Designing an antibody Fv against a DUF4649 family protein

The target is a DUF4649 family protein from Streptococcus thoraltensis, possibly a single domain of it.

Target sequence: MLIITYLNDVKQEKEISYESYDAYRQAQMACMVGISDHFPVIKVLYKGEEIDYSGNFGNLFYALDKKI

Starting Fv, numbered sequentially along each chain: VH: EVQLVESGGGLVQPGGSLRLSCAASGYSIIRAHIHWVRQAPGKGLEWVGMIFPYRSYTRFNPNFKDRFTISADTSKNTAYLQMNSLRAEDTAVYYCATMDRSTNSFLYWGQGTLVTVSS VL: DIQMTQSPSSLSASVGDRVTITCKSSQSLYNKNVEINFLAWYQQKPGKAPKLLIYWASSLQSGVPSRFSGSGSGTDFTLTISSLQPEDFATYYCQQGHTLPVTFGQGTKVEIK

Nothing here has been measured: every structure and every effect on binding is a computed prediction.

1. The first variant combines heavy-chain R31F and Y57A, and its predicted grip on the target loosens. Phe31 in CDR-H1 lies against target Tyr62, as the arginine did, and Ala57 in CDR-H2 still reaches target Met29. However, a methyl group offers much less surface than a tyrosine ring, and phenylalanine has none of arginine's hydrogen-bonding ability, so either substitution could be responsible. Elsewhere, two heavy-chain contacts appear, while light-chain Asn33 lets go of target Ile16 and Ser17 and light-chain Leu100 leaves target Ala30. The starting design remains the running best.

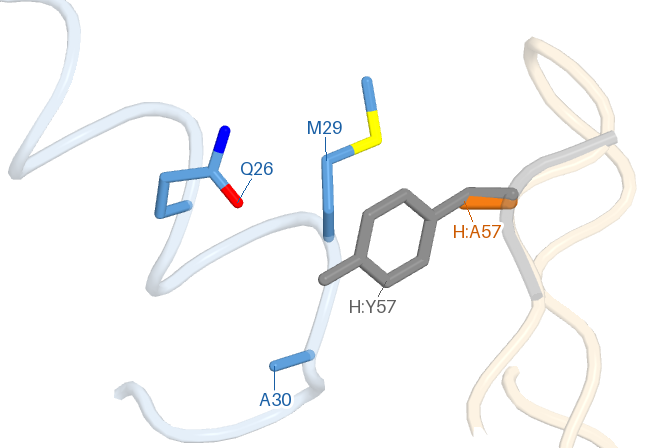
Heavy-chain Y57A beside target Gln26, Met29 and Ala30, with the old side chain in gray, the new one in orange and the target's residues in blue. These views use one predicted model apiece and draw its polar contacts as dashes; the text goes by what most predictions agree on, which may be fewer bonds.

2. Here's my read on heavy-chain R59T with M99L: probably a loss in affinity. Neither arginine nor threonine at CDR-H2 position 59 makes a lasting contact with the target, and Leu99 in CDR-H3 meets target Cys31 just as the methionine did. The visible losses are in the light chain, which gives up its hydrogen bond to the backbone of target Ser17 and contacts with target Ala30 and Gly34. Branched leucine may fit less comfortably than flexible methionine, but the two substitutions can't be separated. Both are dropped.

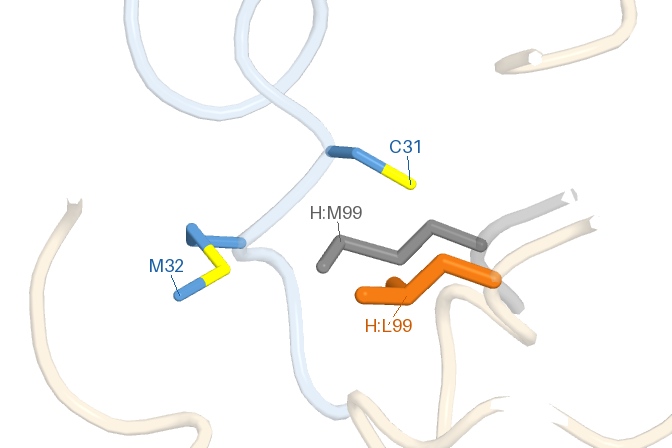
Heavy-chain M99L with target Cys31 and Met32.

3. Next to the running best, the light-chain N33Y and G97L variant is predicted to bind the target about equally well. In CDR-L1, Asn33 touched target Ile16 and hydrogen-bonded to the backbone of target Ser17, whereas the tyrosine finds no stable partner. In CDR-L3, Leu97 rests against target Met32, which glycine only grazed. Heavy-chain Asn104 also trades its Met32 contact for hydrogen bonds to the backbone of target Cys31 and Gly34. The gains and losses may cancel, and neither substitution is kept.

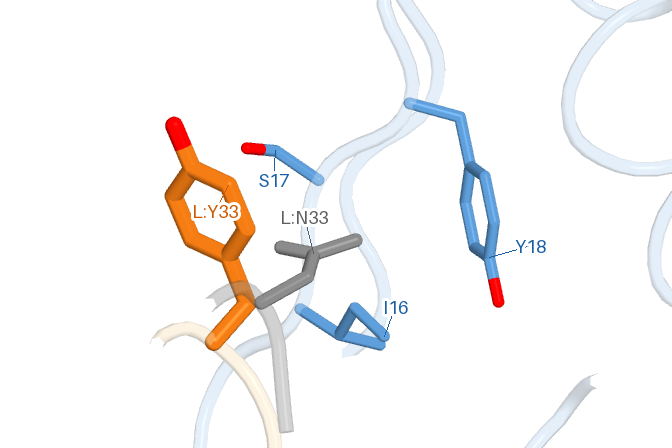
Light-chain N33Y with target Ile16, Ser17 and Tyr18.

4. The heavy-chain Y57F variant should bind the target about as well as the running best. Without the hydroxyl, the ring stays on target Met29 and also reaches target Ala30. Heavy-chain Met99 picks up target Met32, while light-chain Ile36 loses target Gly34. This helical patch of the target is nonpolar, so it makes sense that the hydroxyl would contribute little. Tyr57 stays for now.

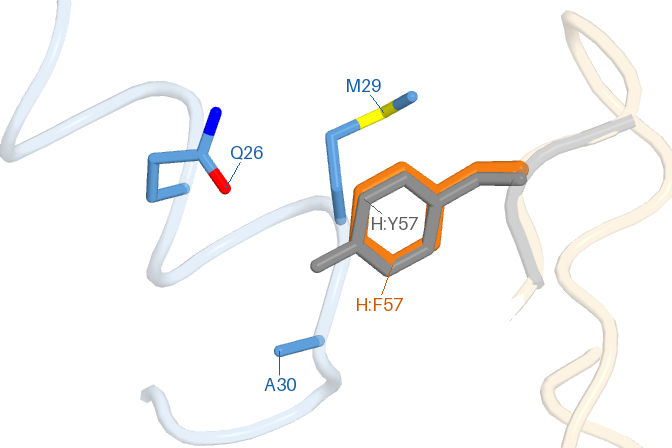
Heavy-chain Y57F with target Gln26, Met29 and Ala30.

5. With heavy-chain R55K and R101Q, the binder roughly keeps its predicted affinity. Lys55 in CDR-H2 does what the arginine did, lying along target Met29 and forming a salt bridge with target Asp65. The CDR-H3 change looks more drastic. Arg101 had a salt bridge with target Asp37, a hydrogen bond to target Gln28 and a contact with target Cys31, but Gln101 retains only the backbone-to-backbone hydrogen bond with target Gly34. The contacts don't explain why so little changes overall, though exposed polar interactions often do little more than repay the cost of displacing water. The running best is unchanged.

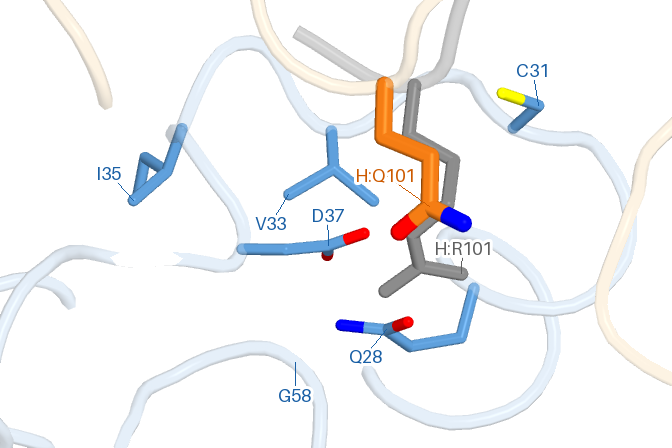
Heavy-chain R101Q with target Gln28, Cys31, Val33, Ile35, Asp37 and Gly58.

6. The modelled grip of the heavy-chain S102W variant on the target tightens. Serine at this CDR-H3 position touched only target Ser36. Tryptophan spreads across target Gly34, Ile35, Ser36 and Phe39, a loop stretch with two hydrophobic side chains and a glycine that lets a flat ring approach the backbone. Burying that surface is the likely source of the gain. Neighboring heavy-chain Arg101 adds a contact with target Val33, and light-chain Asn33 loses its hydrogen bond to target Ser17. This variant becomes the running best.

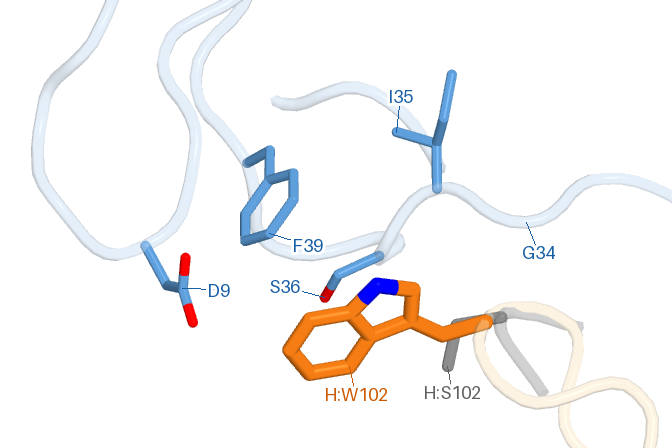
Heavy-chain S102W with target Asp9, Gly34, Ile35, Ser36 and Phe39.

7. My read on heavy-chain W102V is that affinity probably falls. Valine reaches only target Ser36, as the original serine did, giving up target Gly34, Ile35 and Phe39. Heavy-chain Arg101 exchanges its packing against target Val33 for a backbone hydrogen bond, which apparently doesn't compensate. I infer that being hydrophobic is not enough at position 102, and that the side chain also needs the breadth to cover the loop. Trp102 stays.

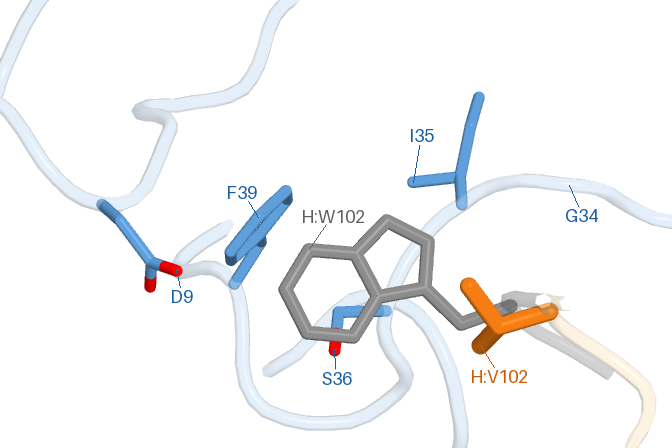
Heavy-chain W102V with target Asp9, Gly34, Ile35, Ser36 and Phe39.

8. Heavy-chain Y57F comes up again, now alongside Trp102, and is computed to bind about as well as the running best. In this background the tyrosine already touches both target Met29 and Ala30. Phenylalanine does the same, and nothing shifts elsewhere. That is a second sign that the hydroxyl is dispensable, with no clear benefit from removing it, so the substitution is not adopted.

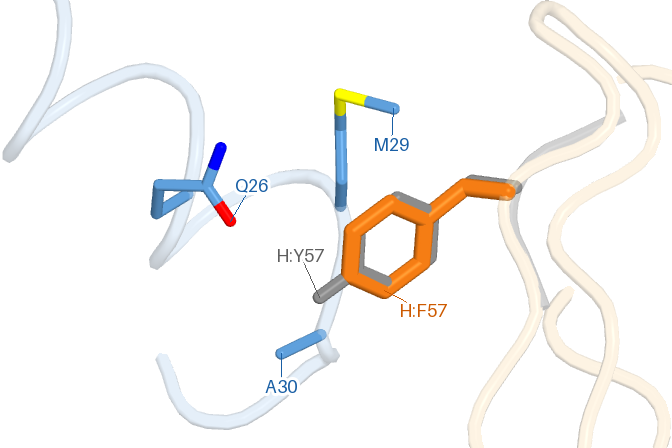
Heavy-chain Y57F shown against target Gln26, Met29 and Ala30.

9. The light-chain V34T and L100M variant should hold the target about as tightly as the running best. Val34 in CDR-L1 sat against target Ile35, while the similarly shaped but more polar threonine only brushes Gly34 and Ile35. Met100 in CDR-L3 keeps the leucine's contact with target Met32 but not the one with Ala30. Heavy-chain Arg31 also loses a hydrogen bond to target Asn59, and heavy-chain Trp102 loses target Gly34. These individual contacts seem to carry little weight. Neither substitution is carried forward.

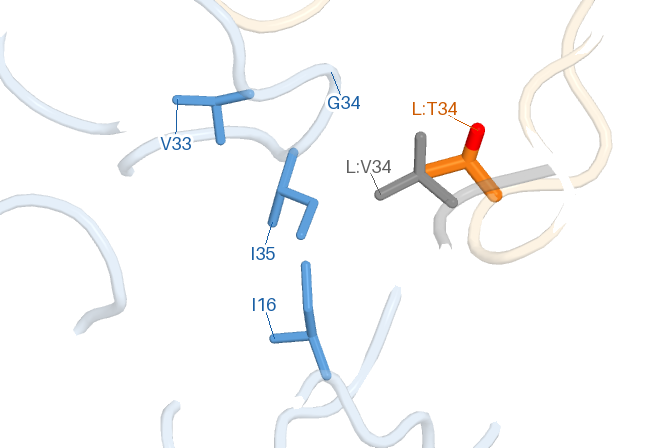
Light-chain V34T with target Ile16, Val33, Gly34 and Ile35.

10. The heavy-chain Y54L and R55N variant loses predicted affinity. Tyr54 in CDR-H2 lay against target Phe61, Tyr62 and Asp65 and hydrogen-bonded to Asp65, but leucine holds on to Tyr62 alone. The short, neutral Asn55 loses the Asp65 salt bridge and merely skims target Arg25 and Met29. Heavy-chain Phe52 comes off target Tyr62 as well. Together the substitutions thin out an aromatic cluster and remove both polar links to Asp65, which plausibly explains the result, although I can't divide the blame between them. Both are discarded.

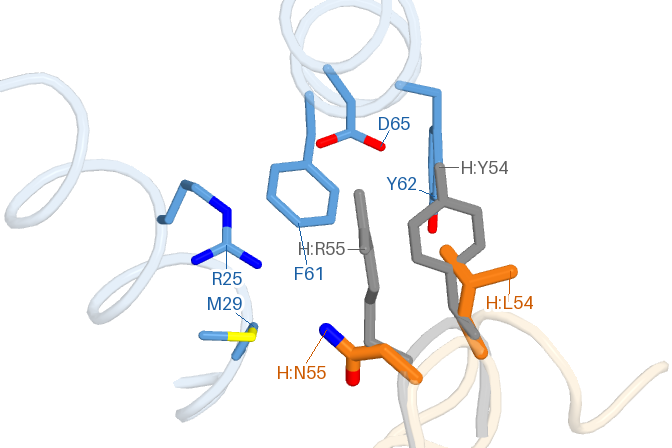
Heavy-chain Y54L and R55N with target Arg25, Met29, Phe61, Tyr62 and Asp65.

11. With heavy-chain R55K alone, the predicted grip on the target neither tightens nor loosens. Lysine preserves both the contact with target Met29 and the salt bridge with target Asp65, and the rest of the interface is undisturbed. Both residues offer a long aliphatic stem ending in a positive charge, which is presumably why they are interchangeable here. The running best keeps Arg55.

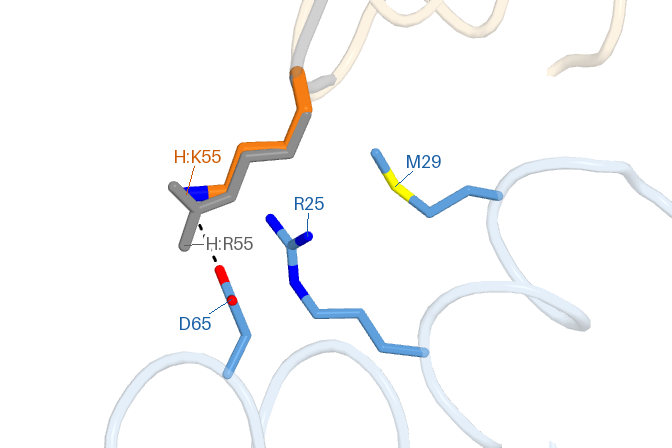
Heavy-chain R55K with target Arg25, Met29 and Asp65.

12. For heavy-chain Y57M with light-chain G97Y, I read the prediction as a probable loss in affinity. Heavy-chain Met57 keeps target Met29 but loses Ala30. Light-chain Tyr97 gains a good deal over glycine, contacting target Cys31 and Met32 and hydrogen-bonding to the backbone of Ala30. Other hydrogen bonds appear too, but heavy-chain Asn104 loses target Met32, heavy-chain Arg101 loses target Val33 and light-chain Leu100 loses target Ala30. The tyrosine may crowd its neighbors, or position 57 may miss its ring. Either way, new contacts don't guarantee a better design, and this pair is dropped.

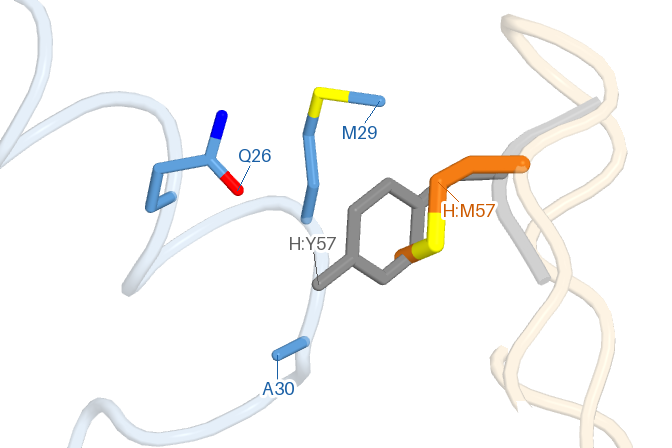
Heavy-chain Y57M with target Gln26, Met29 and Ala30.

13. Compared with the running best, the heavy-chain H33W and W102K variant is predicted to bind the target worse. Trp33 in CDR-H1 reproduces the histidine's hydrogen bonds to the backbone of target Gln28 and Met29, along with its contact with target Cys31. Lys102 touches only target Ser36, and heavy-chain Arg31 loses its hydrogen bond to target Asn59. Since valine lost the same loop contacts and also fared worse, I suspect W102K, though H33W is never tested alone. Neither is kept.

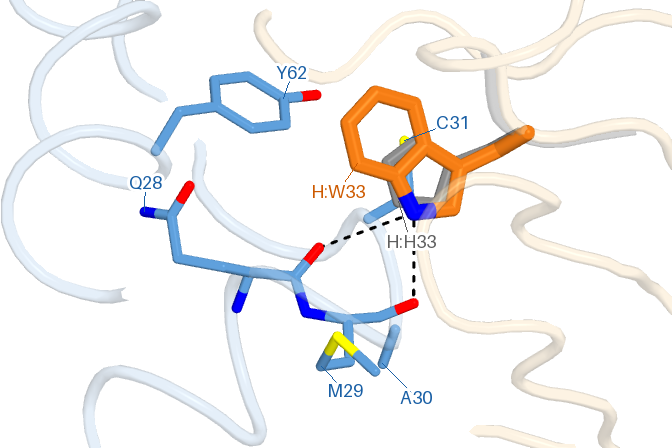
Heavy-chain H33W with target Gln28, Met29, Ala30, Cys31 and Tyr62.

14. The variant pairing heavy-chain R55K with light-chain N33D should bind the target more tightly than the running best. Heavy-chain Lys55 again maintains the contact with target Met29 and the salt bridge with target Asp65. Light-chain Asp33 only grazes target Ile16, where asparagine made firmer contact. R55K alone made no real difference on this same background, which points to N33D or the combination. The contacts don't account for the gain; a longer-range effect of the new negative charge is only a guess. Both substitutions enter the running best.

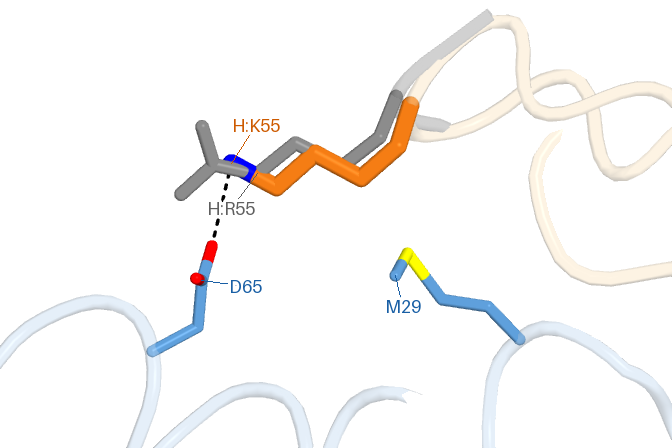
Heavy-chain R55K with target Met29 and Asp65.

15. The light-chain H98S variant is computed to lose affinity. Histidine and serine at this CDR-L3 position both make only glancing contact with target Met32, and no other contact changes, so the interface offers no explanation. The histidine might help support the loop's shape, but that is speculation. His98 stays.

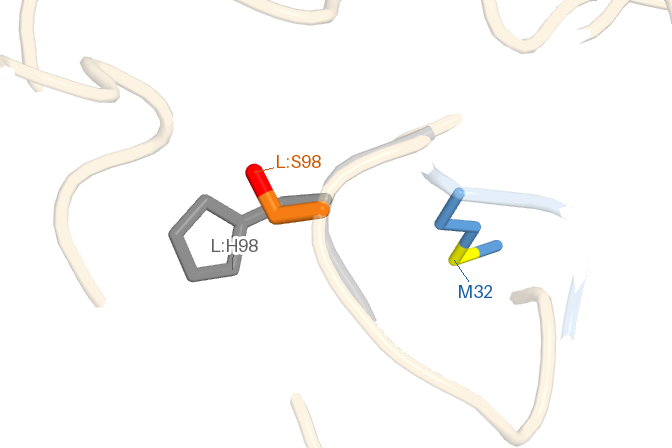
Light-chain H98S with target Met32.

16. With heavy-chain Y57F and N104R, the expected grip on the target tightens. Phe57 covers target Met29 and Ala30 as the tyrosine did. Arg104 in CDR-H3 keeps the asparagine's contact with target Met32 and adds a hydrogen bond to the backbone of target Val33, a suitable job for a long side chain tipped with donors. Elsewhere in the heavy chain, Arg59 gains a hydrogen bond to target Gln26, and Tyr54 and Arg101 settle against target Asp65 and Asp37, respectively. Meanwhile Lys55 loses its salt bridge, Phe52 leaves target Tyr62 and Met99 leaves target Met32. Y57F was neutral twice, so N104R is the likelier cause, although it isn't tested alone. Both are kept.

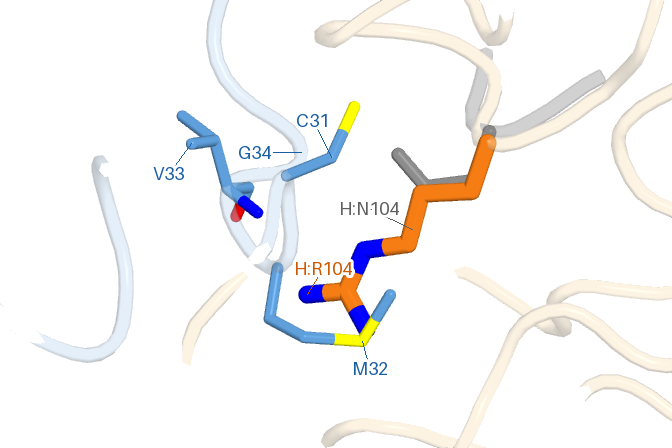
Heavy-chain N104R with target Cys31, Met32, Val33 and Gly34.

That last variant is the best overall, carrying heavy-chain R55K, Y57F, S102W and N104R plus light-chain N33D. It is predicted to bind far better than the starting design, and its interface is modelled with confidence.

Final Fv: VH: EVQLVESGGGLVQPGGSLRLSCAASGYSIIRAHIHWVRQAPGKGLEWVGMIFPYKSFTRFNPNFKDRFTISADTSKNTAYLQMNSLRAEDTAVYYCATMDRWTRSFLYWGQGTLVTVSS VL: DIQMTQSPSSLSASVGDRVTITCKSSQSLYNKDVEINFLAWYQQKPGKAPKLLIYWASSLQSGVPSRFSGSGSGTDFTLTISSLQPEDFATYYCQQGHTLPVTFGQGTKVEIK

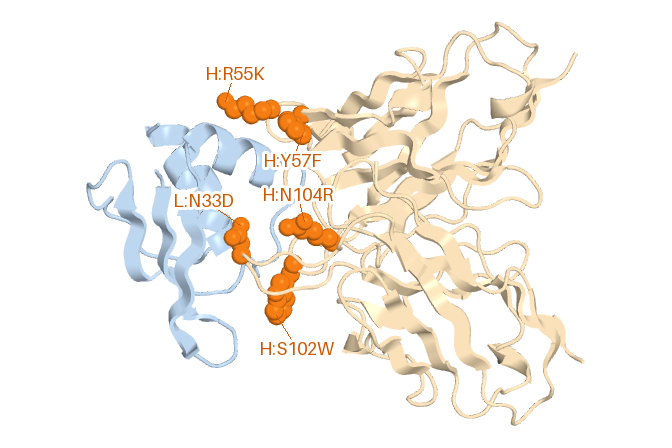
The final complex, with the target in pale blue, the binder in pale orange and the side chains that differ from the start as orange spheres.

So what does this target want? The predictions favor a binder that covers the stretch from target Gln28 to Phe39 and the helical patch at Phe61, Tyr62 and Asp65, mostly with the heavy chain. The clearest preference is for a broad aromatic at heavy-chain 102, where tryptophan spans target Gly34, Ile35, Ser36 and Phe39. They also favor hydrogen-bond donors facing the target's backbone, such as heavy-chain His33 and probably Arg104. Around target Met29 and the helical patch, the favored set is heavy-chain Phe52 and Tyr54, lysine or arginine at 55, and either aromatic ring at 57. In the light chain, Asp33 and His98 are favored for reasons the contacts don't reveal.

The predictions argue against serine, valine or lysine at heavy-chain 102, serine at light-chain 98, and shortening heavy-chain 54 and 55 together. Removing the ring at heavy-chain 57 or placing tyrosine at light-chain 97 is also suspect, though those changes come only in pairs. Salt bridges to target Asp37 and Asp65 look less essential, since each is lost in a variant with no overall predicted penalty.